# A nanobody against the Aspergillus CipC-like antibiotic response protein

Target, the CipC-like antibiotic response protein from Aspergillus: MTWFGDDHENAHHHKAVSEAQGHEGHLSHDAIGGAAAYEAMKKWQEHQAANGKPSDHAKAKEIGVGLATAAVTHLFETKGLNAIDRQKAEHRAKKDAEEAIARQY

Starting nanobody, numbered sequentially along the chain: QVQLVESVGGLVQPGDSLRLSCAASGPSSLILGMAWFRQVPGKEREFVSHINLLGDTNYADSVEGRFTISRDSAKRTVYLQMNTLAPEDTAAYYCAATDILGERLTGESLFDSWGQGTLVTVSS

Here is the predicted structure of the unmutated complex.
């Protein structure tokens, strides 16, 4: 199941962040958080395809939030995002993952 | 590919403890799990322990109760605390990483990034 369709702002954030070369002043914590949520969605779909839908909302939330956090870590460490507030990006990514999972339970 | 670098191993006496670390660096896909494997010369590489991003851990029967895997997600580092070491624990220890999320990932083929290995020798 998908969290975000192709026209969702997080898909656009993911594309913009993927195309950025190093640190760029126009990237915001919302763009990074949205991009991370989109990456987390892709890993969620792989996990669900391999293992089926998690049995309850609490387990699904744990997995989704963990994936969002891992995606933020990945982006900050690979893109060198020194000027961007990591805690705010993480909060955005976790919130988006939680909301998407809630829609499915 | 992510670069995985294990700490220096060592020569120890039976009953001693040793802690290995493995740090991940460089551009990579997501790391959703990390593991330790070991290889005695002339034998197949065998699973030791695995931890995922949720903190789920699992261990080979031969090390359960003696070894503890842990991680520091802020540093992308995994640790292996090895207690009550015995001569049969002598091996090259390898760190591995995967972008597969699972509770019990024990197969070598599930891990796409590997360290160079570090030798642990327990004298007899």
């Amino acid at each position: 199941m998908t969290w975000f369709g192709d026209d969702h702002e997080n898909a656009h954030h993911h594309k913009a962040v993927s195309e950025a070369q190093g640190h760029e002043g126009h990237l915001s914590h919302d763009a990074i958080g949205g991009a991370a949520a989109y990456e987390a969605m892709k890993k969620w779909q792989e996990h669900q395809a391999a293992n089926g839908k998690p049995s309850d909302h609490a387990k699904a939330k744990e997995i989704g939030v963990g994936l969002a956090t891992a995606a933020v870590t990945h982006l900050f460490e690979t893109k060198g995002l020194n000027a961007i507030d990591r805690q705010k990006a993480e909060h955005r990514a976790k919130k988006d993952a939680e909301e998407a999972i809630a829609r499915q339970y | 590919q992510v670069q995985l670098v294990e700490s220096v191993g060592g020569l120890v006496q039976p009953g001693d403890s040793l802690r290995l670390s493995c740090a991940a660096s460089g551009p990579s896909s997501l790391i959703l799990g990390m593991a330790w494997f070991r290889q005695v010369p002339g034998k197949e590489r065998e699973f030791v322990s695995h931890i995922n991003l949720l903190g789920d851990t699992n261990y080979a029967d031969s090390v359960e109760g003696r070894f503890t895997i842990s991680r520091d997600s802020a540093k992308r580092t995994v640790y292996l605390q090895m207690n009550t070491l015995a001569p049969e624990d002598t091996a090259a220890y390898y760190c591995a990483a995967t972008d597969i999320l699972g509770e019990r990932l024990t197969g070598e083929s599930l891990f796409d990034s590997w360290g160079q290995g570090t030798l642990v020798t327990v004298s007899s």

Nothing here has been measured: every structure and every effect on binding is a model's prediction.

## CDR1 and CDR3 near target H74, K43 and K59

Versus the starting nanobody, which is the first reference, S29V is predicted to bind worse. S29 in CDR1 only grazes target H74, and with valine there the complex cannot be modelled with confidence. So faint a contact does not explain the loss.

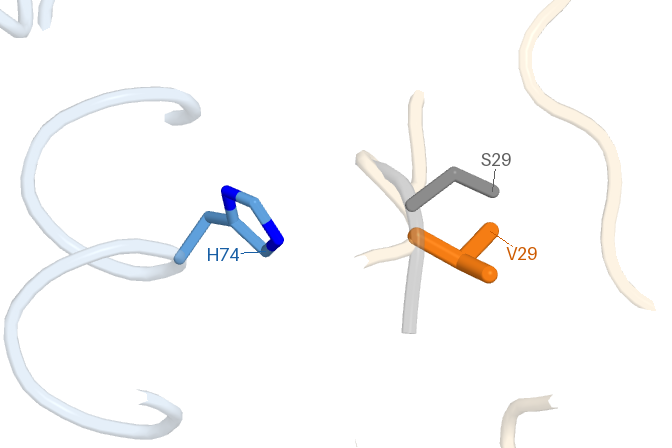
S29V beside target H74, with the old side chain in gray, the new one in orange and target residues in blue. Throughout, dashed lines are the polar contacts of just the one model drawn; the description keeps to bonds found in a majority of the models.

Swapped into the reference, D99E is predicted to impair binding. D99 in CDR3 lies against target K43, forming a salt bridge and a backbone hydrogen bond with it. The mutant has no reliable pose. Glutamate keeps the charge but is one methylene longer, which suggests that reach matters here.

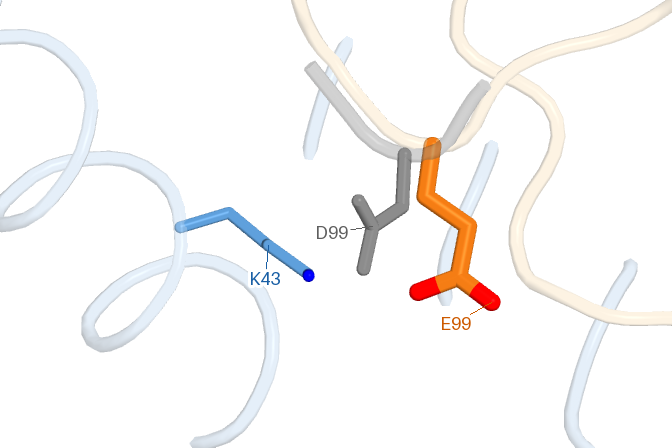
D99E with target K43.

Relative to the reference, S29A makes the nanobody a poorer predicted binder. Alanine removes only the hydroxyl of a residue that hardly meets target H74, yet the binding mode becomes uncertain. Since both a smaller and a bulkier side chain fare worse, serine may be helping to shape its own loop.

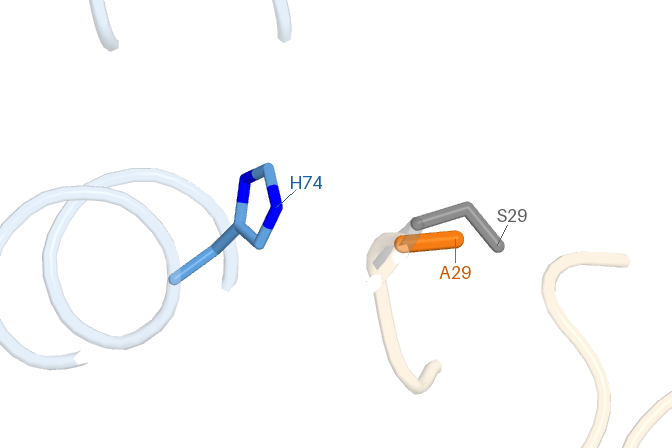
S29A with target H74.

In the L30F mutant, the modelled interaction is weakened. L30 in CDR1 nestles among target K43, A70, A71 and H74, and phenylalanine yields no dependable pose. Small alanines on a helix leave room for a nonpolar partner, but a rigid ring may not fit that room.

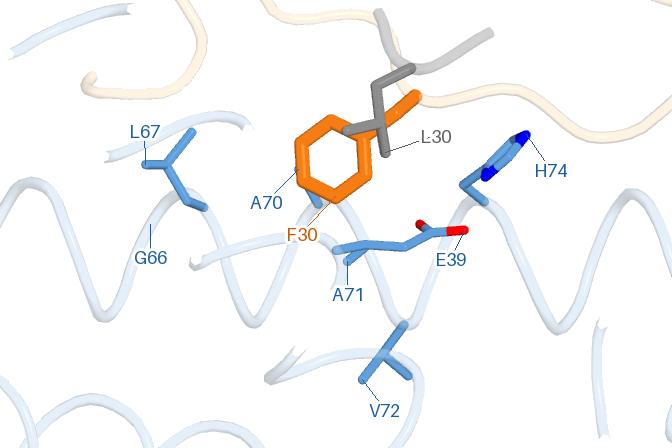
L30F, overlaid on the reference pose, with target E39, L67, A70, A71 and H74 among the residues drawn.

E103M, in CDR3, hurts predicted binding. E103 makes only marginal contact with target K59, and the methionine mutant cannot be placed confidently. Losing a negative charge near a lysine could matter, though the contact is thin evidence.

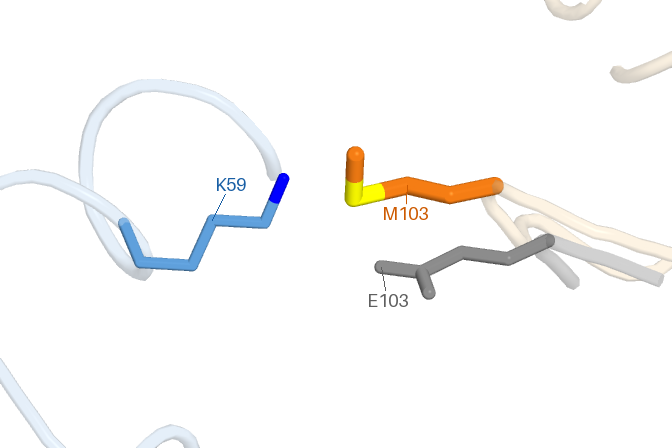
E103M with target K59.

The nanobody with S29D is expected to underperform the reference. Serine's light touch on target H74 again gives way to an uncertain pose. Aspartate is polar, so polarity alone does not replace serine, and the contacts leave the reason open.

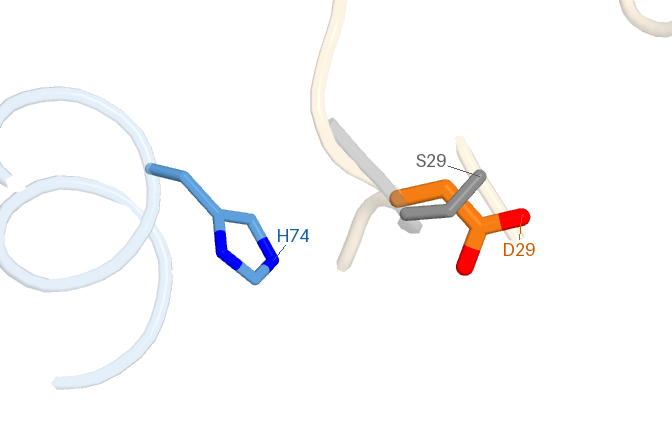
S29D with target H74.

## The leucines of CDR1 and CDR2 and their neighbours

Versus the reference, L53K binds worse in the prediction. L53 in CDR2 rests on target G66, where the absence of a side chain exposes the helix backbone. No trustworthy pose emerges with lysine, whose long, charged side chain probably suits this largely nonpolar patch poorly.

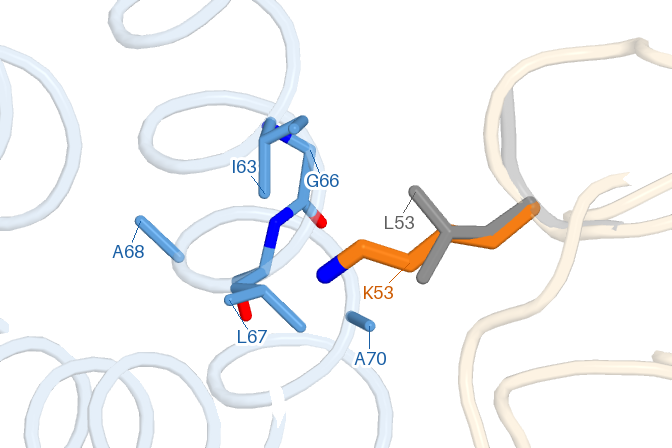
L53K, overlaid on the reference pose, with target I63, G66, L67, A68 and A70.

Introduced into the reference, S28H impairs computed binding. S28 in CDR1 makes a backbone hydrogen bond to target H74, whereas the mutant has no well-defined pose. A bulky ring may keep the loop from approaching as closely.

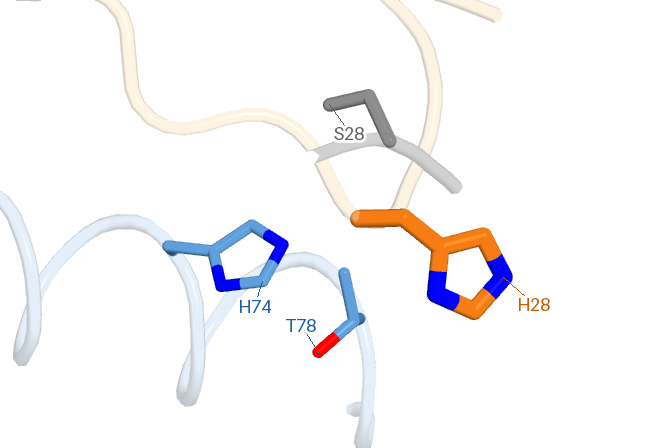
S28H with target H74 and T78.

Relative to the reference, L30Q gives a poorer predicted binder. Leucine's packing on target K43, A70, A71 and H74 is replaced by an unresolved binding mode. Glutamine is similar in size, but its amide needs hydrogen-bond partners that alanine methyl groups cannot supply, a likely cost.

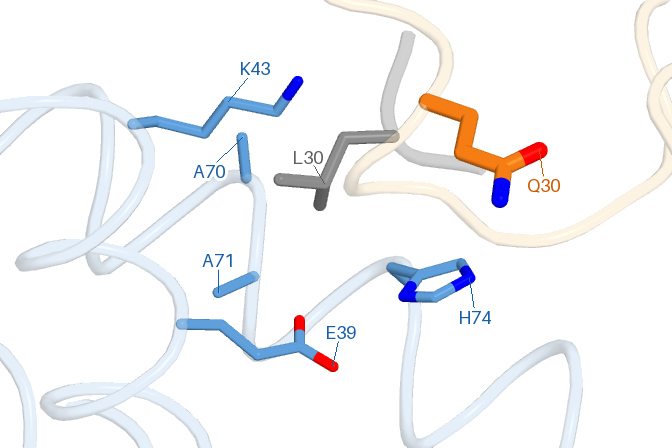
L30Q, overlaid on the reference pose, with target E39, K43, A70, A71 and H74.

In the mutant with L53N and L54E, the predicted interaction is weakened. L53 covers target G66 and L54 leans on target E62 and I63, while the mutant finds no convincing pose. Both substitutions remove nonpolar surface, and the new glutamate could be repelled by target E62. Their effects cannot be separated.

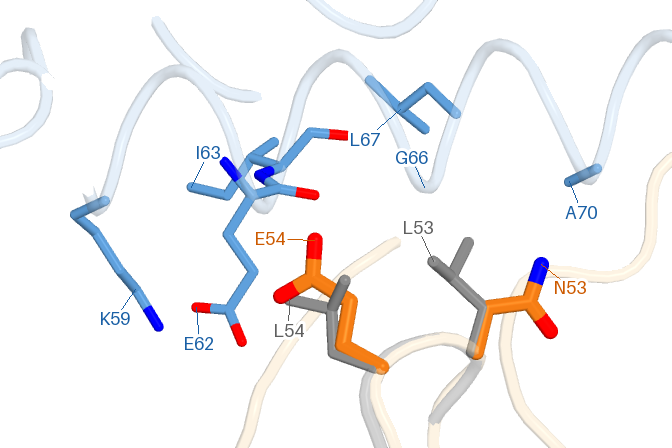
L53N and L54E, overlaid on the reference pose, with target K59, E62, I63, G66, L67 and A70.

Evaluated together, L32F and L54D hurt modelled binding. L32 in CDR1 sits against target K43 and L67, and L54 against target E62 and I63, but the mutant cannot be positioned reliably. The ring may crowd its site, the aspartate may be unwelcome beside target E62, or both.

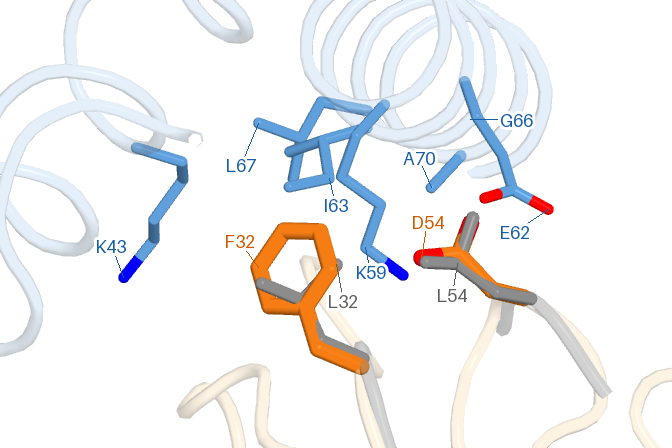
L32F and L54D, overlaid on the reference pose, with target K43, E62, I63 and L67 among the residues drawn.

The nanobody with S28G and G55N is predicted to outbind the reference, and becomes the new reference. G28 retains the backbone hydrogen bond to target H74, and position 55 in CDR2 has no lasting target contact before or after. Elsewhere, L30 now reaches target E39 and L53 reaches target L67, while D99 loses its packing and backbone hydrogen bond with target K43. Glycine's flexibility may let CDR1 settle differently, but neither substitution can be credited alone.

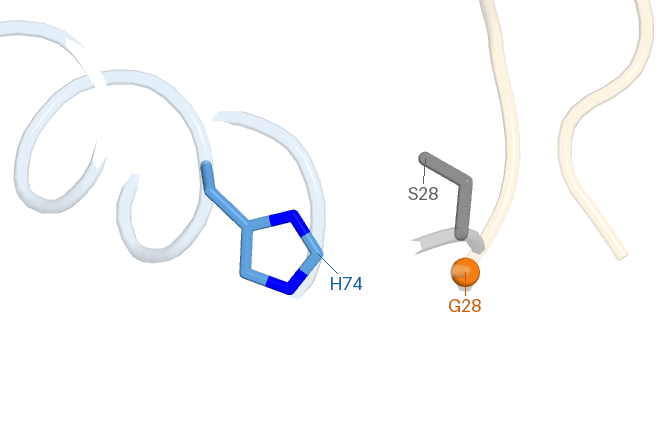
S28G with target H74.

Versus this new reference, L32R is predicted to bind far worse. L32 here contacts target L67, a pairing of two leucines, and with arginine the pose is no longer dependable. A positive charge beside that nonpolar residue and close to target K43 is a plausible cause.

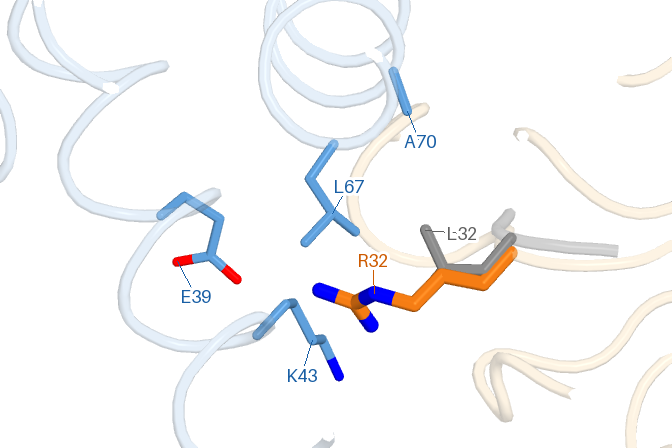
L32R, overlaid on the reference pose, with target E39, K43, L67 and A70.

## CDR1 and CDR2 along the target helices

Swapped into the reference, L30M boosts predicted binding and is carried forward. L30 touches target E39, K43, A71 and H74; methionine keeps these and also reaches target A70, as leucine did in the starting design. Nonpolar but unbranched and flexible, it can probably follow this surface more closely than leucine, the rigid phenylalanine or the polar glutamine.

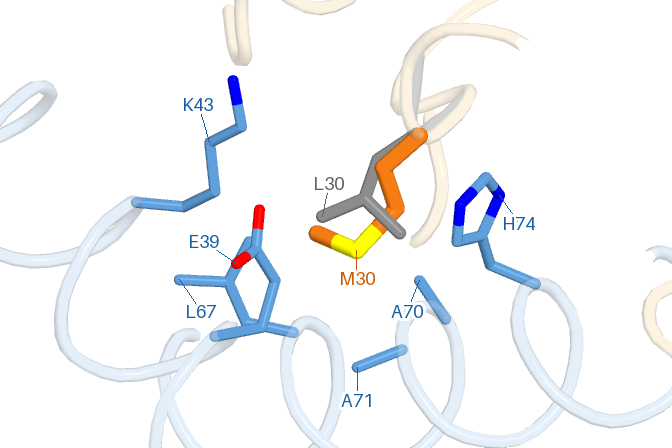
L30M with target E39, K43, L67, A70, A71 and H74.

Relative to the reference, which now includes M30, G26E with L54V makes a poorer predicted binder. G26 in CDR1 brushes target T78, whereas E26 has no consistent contact. V54 still meets target E62 and I63, as leucine does. Binder P27 gains packing on target E77 and T78, and the salt bridge to target K59 passes from binder E103 to D56. These contacts do not explain the decline or show which substitution causes it.

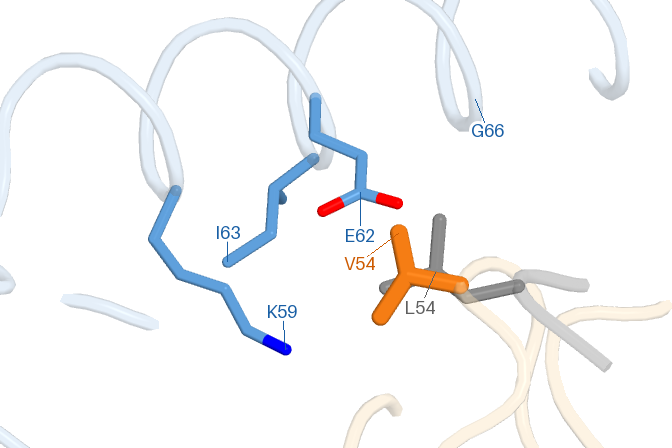
L54V with target K59, E62, I63 and G66.

In the mutant with G28S and M30F, the computed interaction is greatly weakened. The reference has G28's backbone hydrogen bond to target H74 and M30's broad packing around target A70 and A71; the mutant has no credible pose. Phenylalanine at position 30 was unfavorable on its own earlier, but the return to serine may also contribute.

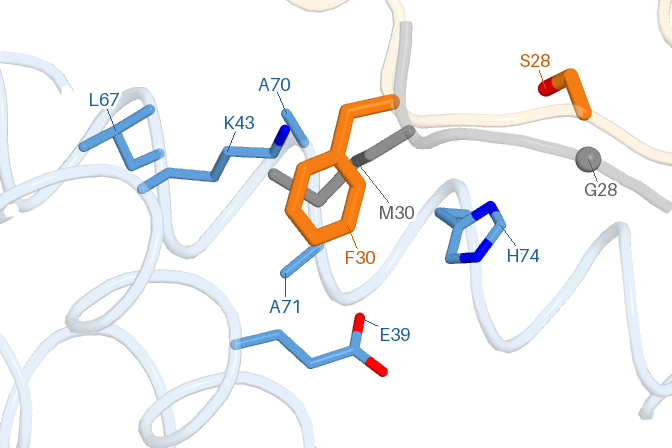
G28S and M30F with target E39, K43, L67, A70, A71 and H74.

G28N, evaluated alone, hurts predicted binding severely. The backbone hydrogen bond to target H74 disappears, and asparagine merely skims target H74 and T78. Binder L53 loses target L67, while framework R76 leaves target T73 and gains a salt bridge to target E77. Together with S28H, this suggests that position 28 has little room for a side chain.

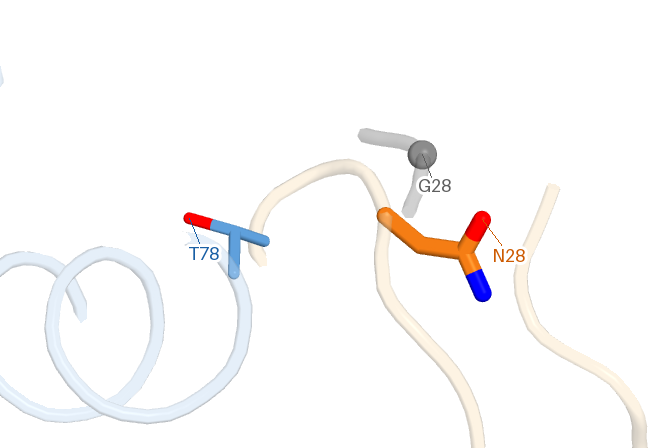
G28N with target T78.

The nanobody with M30W is expected to fall far short of the reference. Tryptophan keeps target E39, K43, A71 and H74 but loses A70, and binder L53 again loses target L67. New salt bridges, from binder D56 to target K59 and binder R76 to target E77, do not compensate. The large ring probably props the nanobody away from the nonpolar patch.

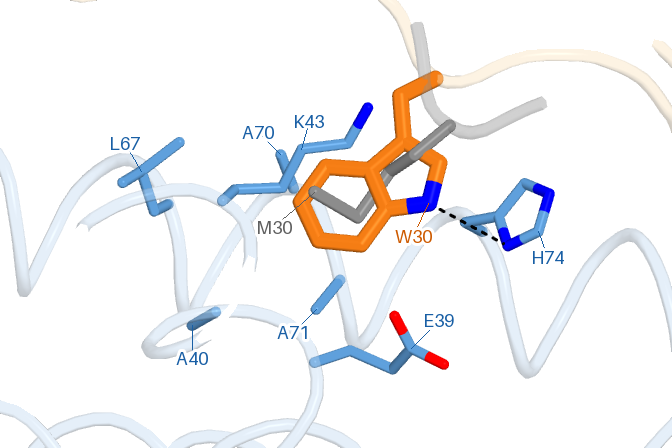
M30W with target E39, A40, K43, L67, A70, A71 and H74.

Versus the reference, L53V is predicted to bind far better, and it is kept. Leucine lies on target G66 and L67, whereas valine rests on target A70. Binder G28 gives up its hydrogen bond to target H74, and L54 its contact with target E62. A shorter nonpolar side chain may let CDR2 seat more comfortably against the helix, although the contacts alone do not account for so large a gain.

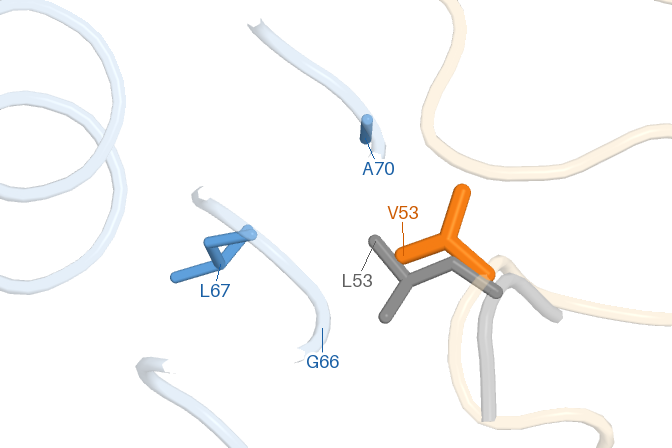
L53V with target G66, L67 and A70.

## The interface as a whole

The best design carries S28G, L30M, L53V and G55N. It is predicted to bind far better than the starting nanobody, with a confidently modelled interface.

Its sequence is: QVQLVESVGGLVQPGDSLRLSCAASGPGSMILGMAWFRQVPGKEREFVSHINVLNDTNYADSVEGRFTISRDSAKRTVYLQMNTLAPEDTAAYYCAATDILGERLTGESLFDSWGQGTLVTVSS

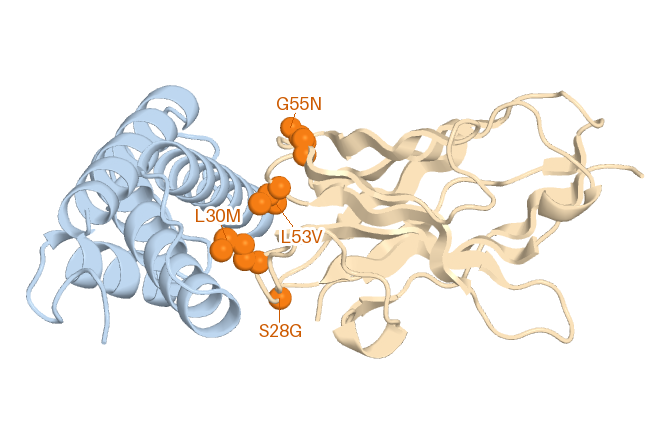
The whole final complex, with the target in pale blue, the nanobody in pale orange and the side chains that differ from the start as orange spheres.

The predictions favor well-fitted aliphatic side chains against the target's helical face. Binder M30 spans target E39, K43, A70, A71 and H74, and V53 shares target A70. Binder L32 lies on target K43 and L67, L54 on target I63, and L101 on target H47 and L67. Position 30 does best with flexible methionine, position 53 with compact valine, and positions 32 and 54 with their original leucines.

Polar contacts complete the interface. Binder D99 forms a salt bridge with target K43, and aspartate is preferred there to glutamate. In the framework, S73 makes a backbone hydrogen bond with target T73, and R76 lies against target E77. The predictions also favor a very small residue at binder position 28, and keeping S29 and E103 despite their modest contacts.

They argue against aromatic rings or glutamine at position 30, larger side chains at 28, and positive charge at 32 or 53. Acidic residues at 54 look unpromising too, though they were tried only alongside other substitutions. Extra salt bridges are no guarantee of better predicted binding: this target appears to reward the fit of its nonpolar contacts more.